Biochemist: The target is a putative Se/S carrier protein-like domain-containing protein from a Bacillota bacterium.

Target sequence: MYILMTFDSTHYALAAETILLEAKLSPDIQPTPRELSASCGLAIAIPLAEREQAKQLLQQNSISYRAIYRVSWADESRRERSYEEE

Starting minibinder: DPEEEAYVSVYARMRRKYRPKMPRRIALFREALRRGEDPEDLDEEDIELLERIAEMSEEEFRELLREAYRSGSQRVLRVFLALLRAIMEAQ

A model of the two together, with the target as the first chain:
Amino acid sequence: MYILMTFDSTHYALAAETILLEAKLSPDIQPTPRELSASCGLAIAIPLAEREQAKQLLQQNSISYRAIYRVSWADESRRERSYEEE
Amino acid sequence: DPEEEAYVSVYARMRRKYRPKMPRRIALFREALRRGEDPEDLDEEDIELLERIAEMSEEEFRELLREAYRSGSQRVLRVFLALLRAIMEAQ
């Protein structure tokens, strides 16, 4: 299980990643899954344990994100992901 | 320009991370197209662009990204991110 933050622009995604890396968290930038947006975009995957600190850091630095999802494996045999928007 | 630098930097870094898997995935796209399929809604010209993106130097890719940013063109990002999504989905 991990957290996925989506962003409206490359600029916001990179700014977020930079702040999280400077705080020594573990962001992983990636394309937004097709299930979450028809438009092309970027997302940042974050370990669940880092969720609250990441949200606080982005708020403190006025970094805008579009949505946050909790991601888990819905079916181990199929490796499907389940996205639950918070 | 900080926004242009952010644009160029993130996509160049993503290319560096996924580049080892690009040739195989692009070959699969080309095979699908030959079978009359429509892989990620990519046509022949899009696949040719992906082949060039996979082969070019990082400096060349950065310049391609700058040109796309400055022109407002979405084509480079559309095809590139479609490739990365397909690589990630296969993992």
């Amino acid at each position: 299980m991990y957290i996925l933050m989506t962003f409206d622009s490359t600029h916001y995604a990179l700014a977020a990643e930079t702040i999280l890396l400077e705080a020594k968290l573990s962001p992983d930038i990636q394309p937004t899954p097709r299930e979450l947006s028809a438009s092309c975009g970027l997302a940042i995957a974050i370990p669940l344990a880092e969720r609250e600190q990441a949200k606080q850091l982005l708020q403190q630095n006025s970094i805008s994100y579009r949505a946050i999802y909790r991601v888990s494996w819905a079916d181990e045999s199929r490796r499907e992901r389940s996205y639950e928007e918070e | 320009d900080p926004e242009e630098e952010a644009y160029v930097s993130v996509y160049a870094r993503m290319r560096r991370k996924y580049r080892p898997k690009m040739p195989r995935r692009i070959a699969l796209f080309r095979e699908a197209l030959r079978r009359g399929e429509d892989p990620e809604d990519l046509d022949e010209e899009d696949i040719e662009l992906l082949e060039r993106i996979a082969e070019m130097s990082e400096e060349e890719f950065r310049e391609l990204l700058r040109e796309a940013y400055r022109s407002g063109s979405q084509r480079v990002l559309r095809v590139f991110l479609a490739l990365l999504r397909a690589i990630m989905e296969a993992q």

Structural biologist: All structures and binding outcomes here are computed, not measured.

Biochemist: Binder R85 rests against target P31, near the like-charged target R34. What does R85->Q do?

Structural biologist: It is predicted to be neutral, so the starting design remains our template. Glutamine hydrogen-bonds to target R34 and the target T32 backbone, but losing the P31 contact may offset that gain.

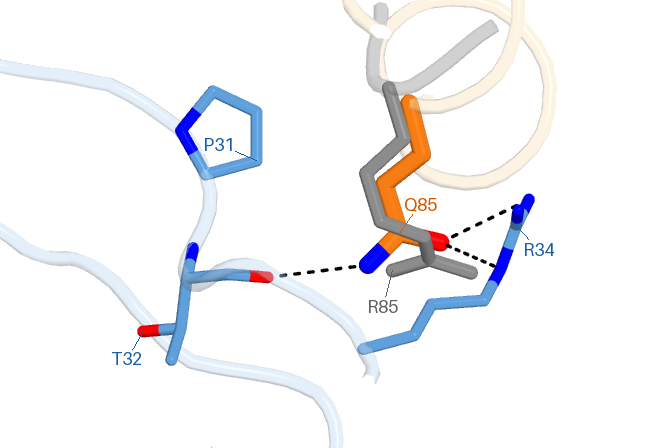
R85->Q beside target P31, T32 and R34, with the old side chain gray, the new one orange and target residues blue. In every panel, a dashed line is a polar contact in that particular model; the discussion ignores those that don't recur across predictions.

Biochemist: What about A6->S, R85->K and M88->F? Binder A6 grazes target T10, H11 and L14, R85 meets target P31, and M88 covers target Q30 and P31.

Structural biologist: The calculation disfavors this design. It yields no reliable bound structure, so the cause stays open.

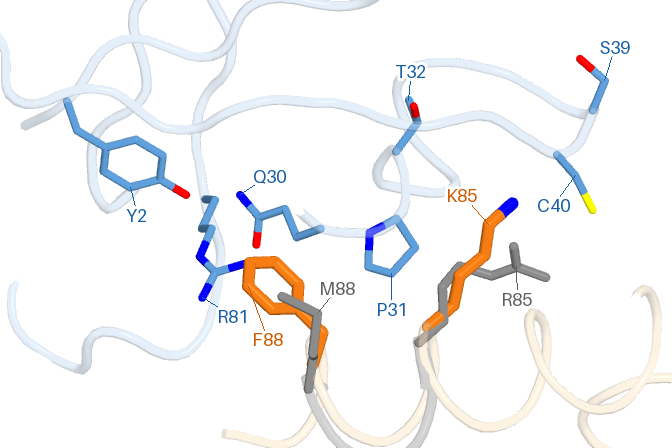
M88->F and R85->K, with target residues including Q30, P31 and C40.

Biochemist: And M88->H alone, at that same Q30 and P31 patch?

Structural biologist: The predicted effect is positive, and this becomes the template. Histidine keeps both contacts and adds a hydrogen bond to target Q30, whose amide probably suits a polar ring better than it does methionine.

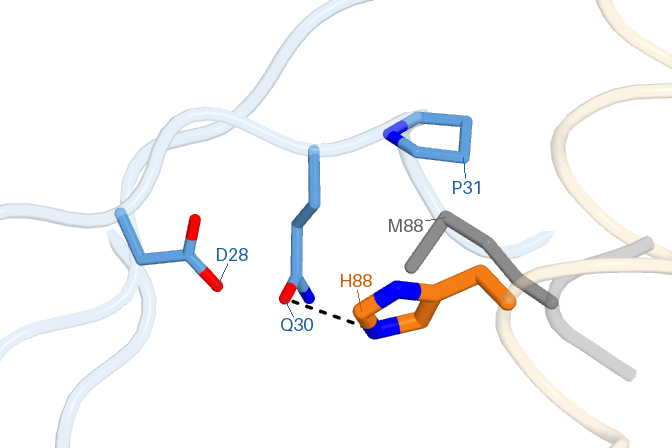
M88->H with target D28, Q30 and P31.

Biochemist: How about D1->S with Y7->E? Binder D1 has no stable target contact, while Y7, in helix 1, brushes target T10.

Structural biologist: The pair is predicted to be beneficial, and both edits carry forward. Binder E7 now sits against target T10. Flexible glutamate may fit this polar spot better than a bulky ring, though neither edit is isolated.

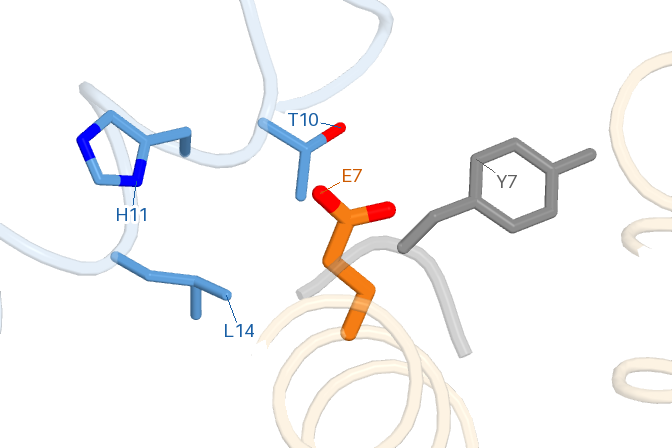
Y7->E with target T10, H11 and L14.

Biochemist: Next come A6->K, L28->E and A82->R. Of the old residues, only A6 reaches the target, skimming its L14.

Structural biologist: The calculation favors this design, making it the template. Binder K6 and E28 find no lasting partner, but R82 lies against target C40. Binder Y11, R85 and E89 also gain contacts with target L14, C40 and R34, respectively, while E7 leaves target T10. The broader packing may explain the shared gain.

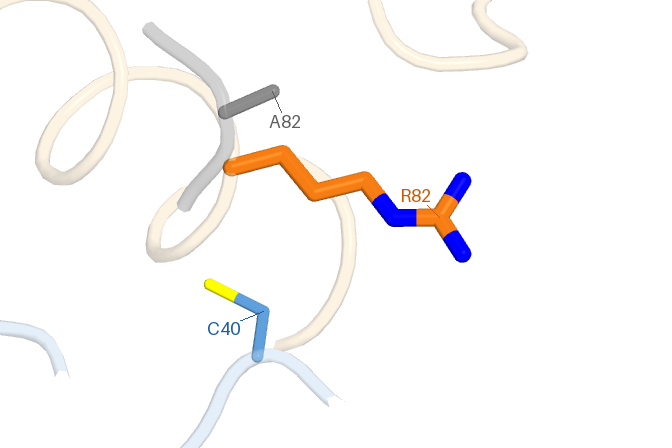
A82->R with target C40.

Biochemist: Binder S9 doesn't engage the target. What happens with S9->R?

Structural biologist: The predicted effect is neutral, and the template stands. Arginine finds no partner either, probably explaining the tolerance.

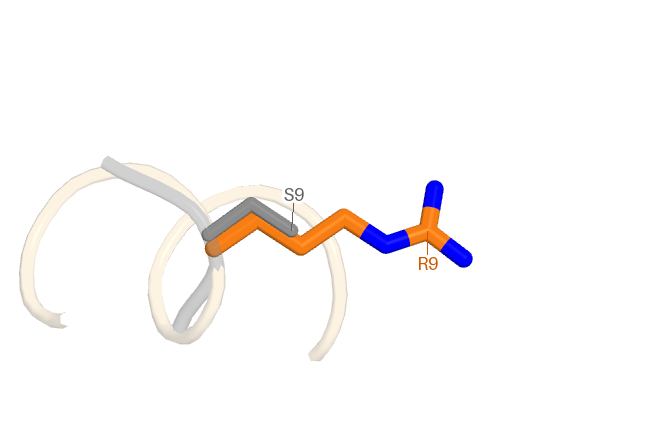
S9->R, with no target residue close enough to draw.

Biochemist: And A27->E, R34->A and Q74->S, all at binder positions without stable target contacts?

Structural biologist: They are predicted to be strongly deleterious. No dependable binding arrangement emerges, so contacts cannot tell us why.

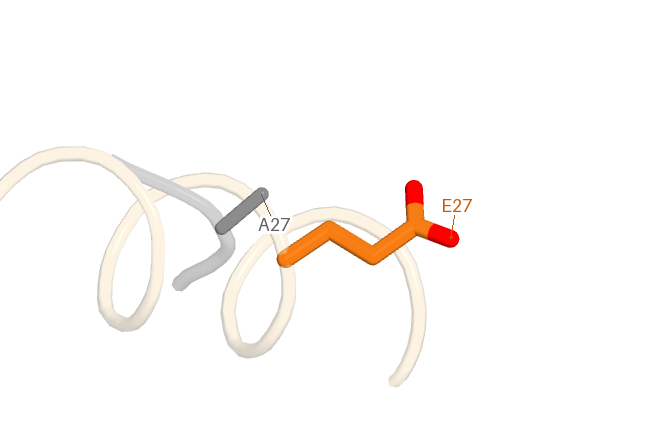
A27->E overlaid on the template's pose, with no target residue nearby.

Biochemist: Suppose S9->R comes with D43->S and R75->Y. None of the old residues holds onto the target.

Structural biologist: The calculation strongly disfavors that. The new residues don't engage it either. Elsewhere, binder Y11 loses target L14 and binder R85 loses target C40, despite gains at target T10 and H11. Since S9->R alone is neutral, suspicion falls on the other edits or the combination.

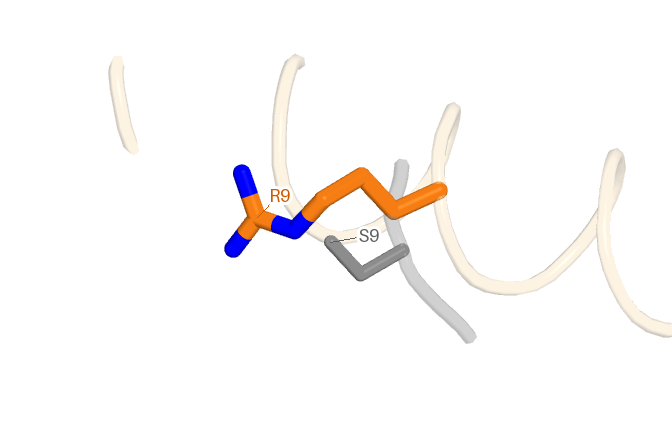
S9->R, with no target residue in drawing range.

Biochemist: What of E48->R and A90->S, also outside the binder's contact surface?

Structural biologist: The predicted effect is negative. Neither replacement engages the target, yet the same Y11 and R85 contacts disappear, along with a hydrogen bond from binder E7 to target H11. The effect seems indirect.

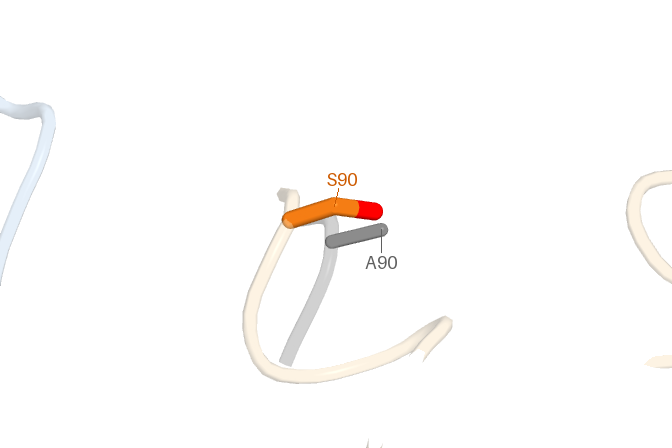
A90->S, with no target residue near enough to show.

Biochemist: Consider R13->F, E40->A and R82->E. Binder R13 and E40 form salt bridges with target E17 and R34, respectively, and binder R82 touches target C40.

Structural biologist: This design is heavily disfavored by the calculation, with no trustworthy placement on the target. Phenylalanine and alanine cannot form those bridges, a plausible cause, but the charge reversal at binder position 82 could contribute.

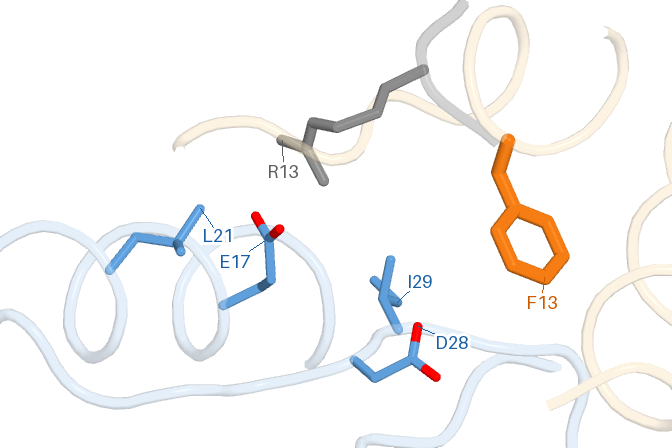
R13->F overlaid on the template's pose, with target E17, L21, D28 and I29.

Biochemist: What does D43->S do alone? That binder loop residue has no regular target partner.

Structural biologist: It is predicted to be deleterious. Serine stays off the target, while binder Y11, R85 and E89 lose their packing against target L14, C40 and R34. This edit may account for part of the larger drop seen alongside S9->R and R75->Y.

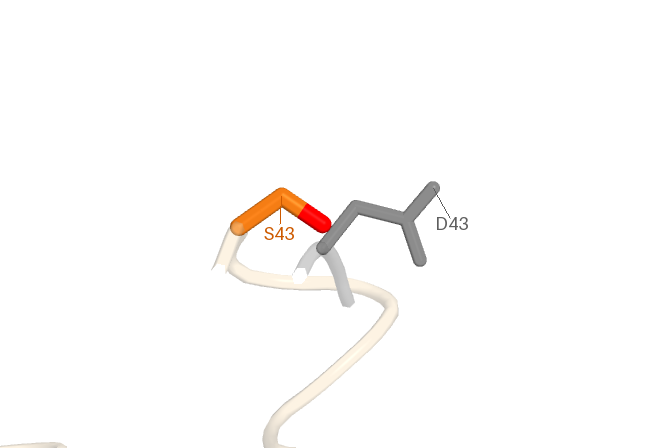
D43->S, with no target residue nearby.

Biochemist: And Q74->S with L84->A? Binder Q74 lacks a stable contact, and L84 only grazes target P31.

Structural biologist: The predicted effect is negative. Serine remains unengaged, and alanine still grazes P31. Binder E7 loses its hydrogen bond to target H11, and contacts with target L14 and C40 again drop away, suggesting a shifted interface.

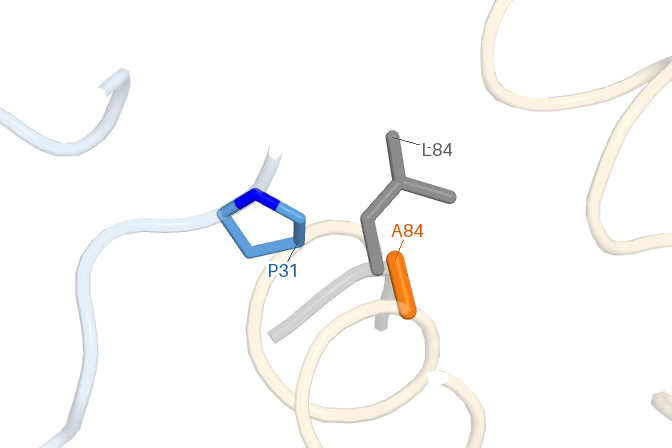
L84->A with target P31.

Biochemist: How does Q74->S fare by itself, given that the glutamine is off the interface?

Structural biologist: It is predicted to be strongly deleterious. Serine gains no contact, and binder Y11, M14 and R85 lose target L14, I29 and C40, respectively. Glutamine may support helix 4 better than serine, a poorer helix former. The contacts don't clearly explain why the loss is milder with L84->A.

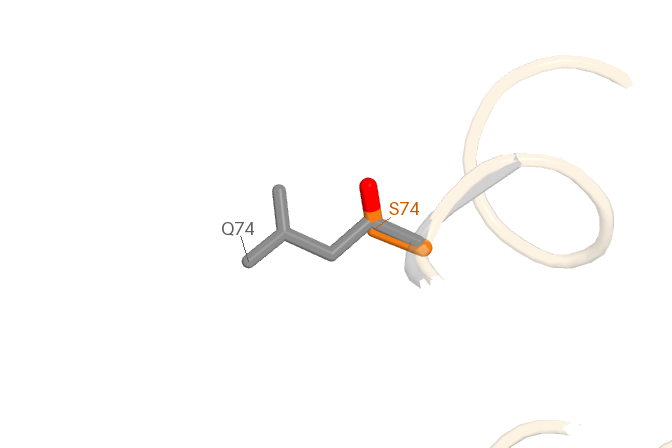
Q74->S, with the old binder overlaid on the new pose and no target residue nearby.

Biochemist: What about E7->L and L84->Y? Binder E7 hydrogen-bonds to target H11 and lies against it and target L14, while binder L84 skims target P31.

Structural biologist: The calculation disfavors the pair. Leucine keeps target L14 but cannot supply the hydrogen bond. Tyrosine settles onto target P31, and binder K6 gains a salt bridge to target E17, but binder Y11 and M14 lose hydrophobic contacts. Those losses apparently outweigh the gains.

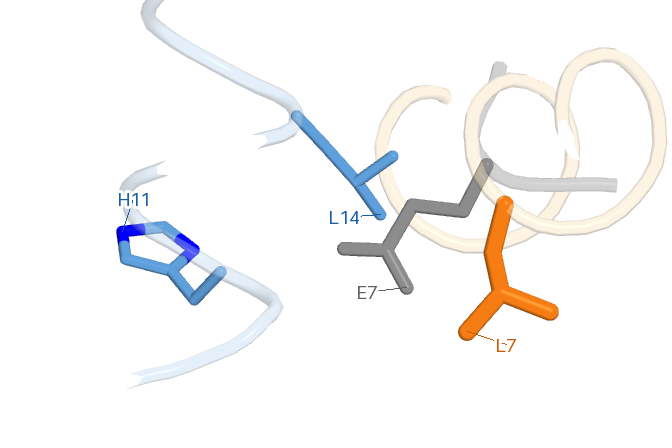
E7->L with target H11 and L14.

Biochemist: Take E7->M, Y11->Q and R82->F. Binder E7 meets target H11 and L14, Y11 meets target L14 and L42, and R82 meets target C40.

Structural biologist: The predicted effect is strongly negative, and no reliable complex emerges. Removing a carboxylate beside histidine and an aromatic ring beside two leucines could both hurt, but the three edits cannot be separated.

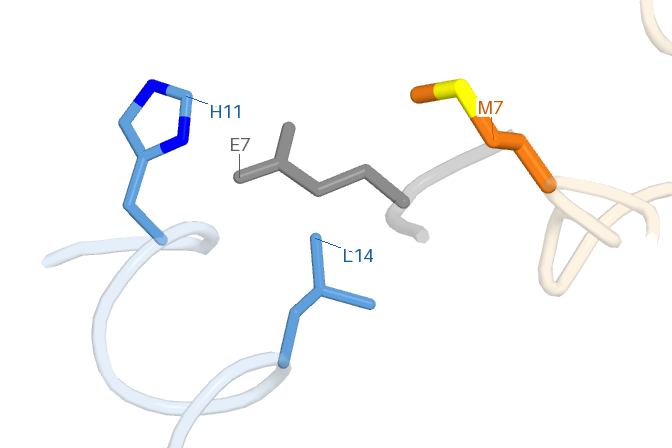
E7->M overlaid on the template's pose, with target H11 and L14.

Biochemist: And D38->S with L84->A? Binder D38 sits in a loop without a target partner, and L84 lightly touches target P31.

Structural biologist: The calculation strongly disfavors them. Contacts at both positions are unchanged, but binder E7 loses its hydrogen bond, and Y11 and R85 again release target L14 and C40. An indirect disturbance is plausible, though its source is unclear.

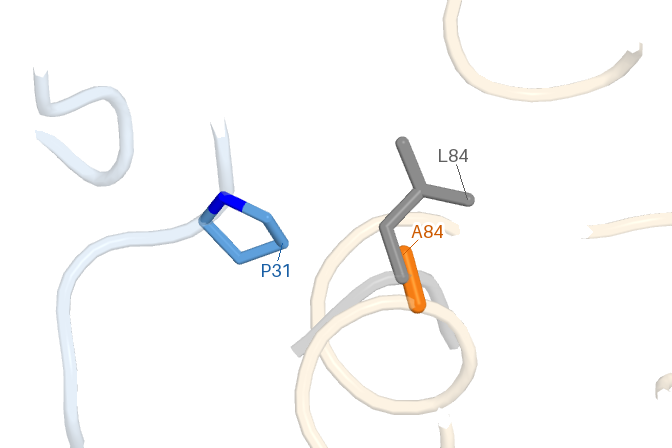
L84->A beside target P31.

Biochemist: Which design comes out best overall?

Structural biologist: The template carrying D1->S, A6->K, Y7->E, L28->E, A82->R and M88->H. It has a confidently modelled interface and is predicted to bind far better than the start.

Its sequence: SPEEEKEVSVYARMRRKYRPKMPRRIAEFREALRRGEDPEDLDEEDIELLERIAEMSEEEFRELLREAYRSGSQRVLRVFLRLLRAIHEAQ

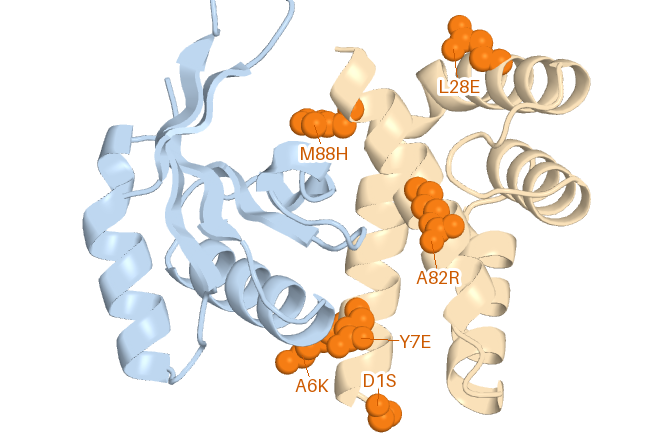
The whole final complex, with the target pale blue, the binder pale orange and side chains that differ from the start as orange spheres.

Biochemist: So what does this target want from a binder?

Structural biologist: The predictions favor hydrophobic packing bordered by matched polar groups, mainly from helices 1 and 4. Binder V10, Y11, M14 and L81 cover the target's L14, I29 and L42. Binder R13, K17 and E40 pair with the opposite charges of target E17, D28 and R34, and binder E89 also bridges to that arginine. Several of these roles rest on the modelled structure alone.

The clearest single preference is histidine at binder position 88, hydrogen-bonding to target Q30. Combined edits also support glutamate at binder position 7, facing target H11, and long arginine side chains at 82 and 85, against target C40.

The predictions argue against stripping out the salt bridges or putting serine at binder positions 43 and 74, even though those two lie off the interface. They also favor keeping binder Y11 on target L14 and binder R85 on target C40, contacts that repeatedly vanish in disfavored designs.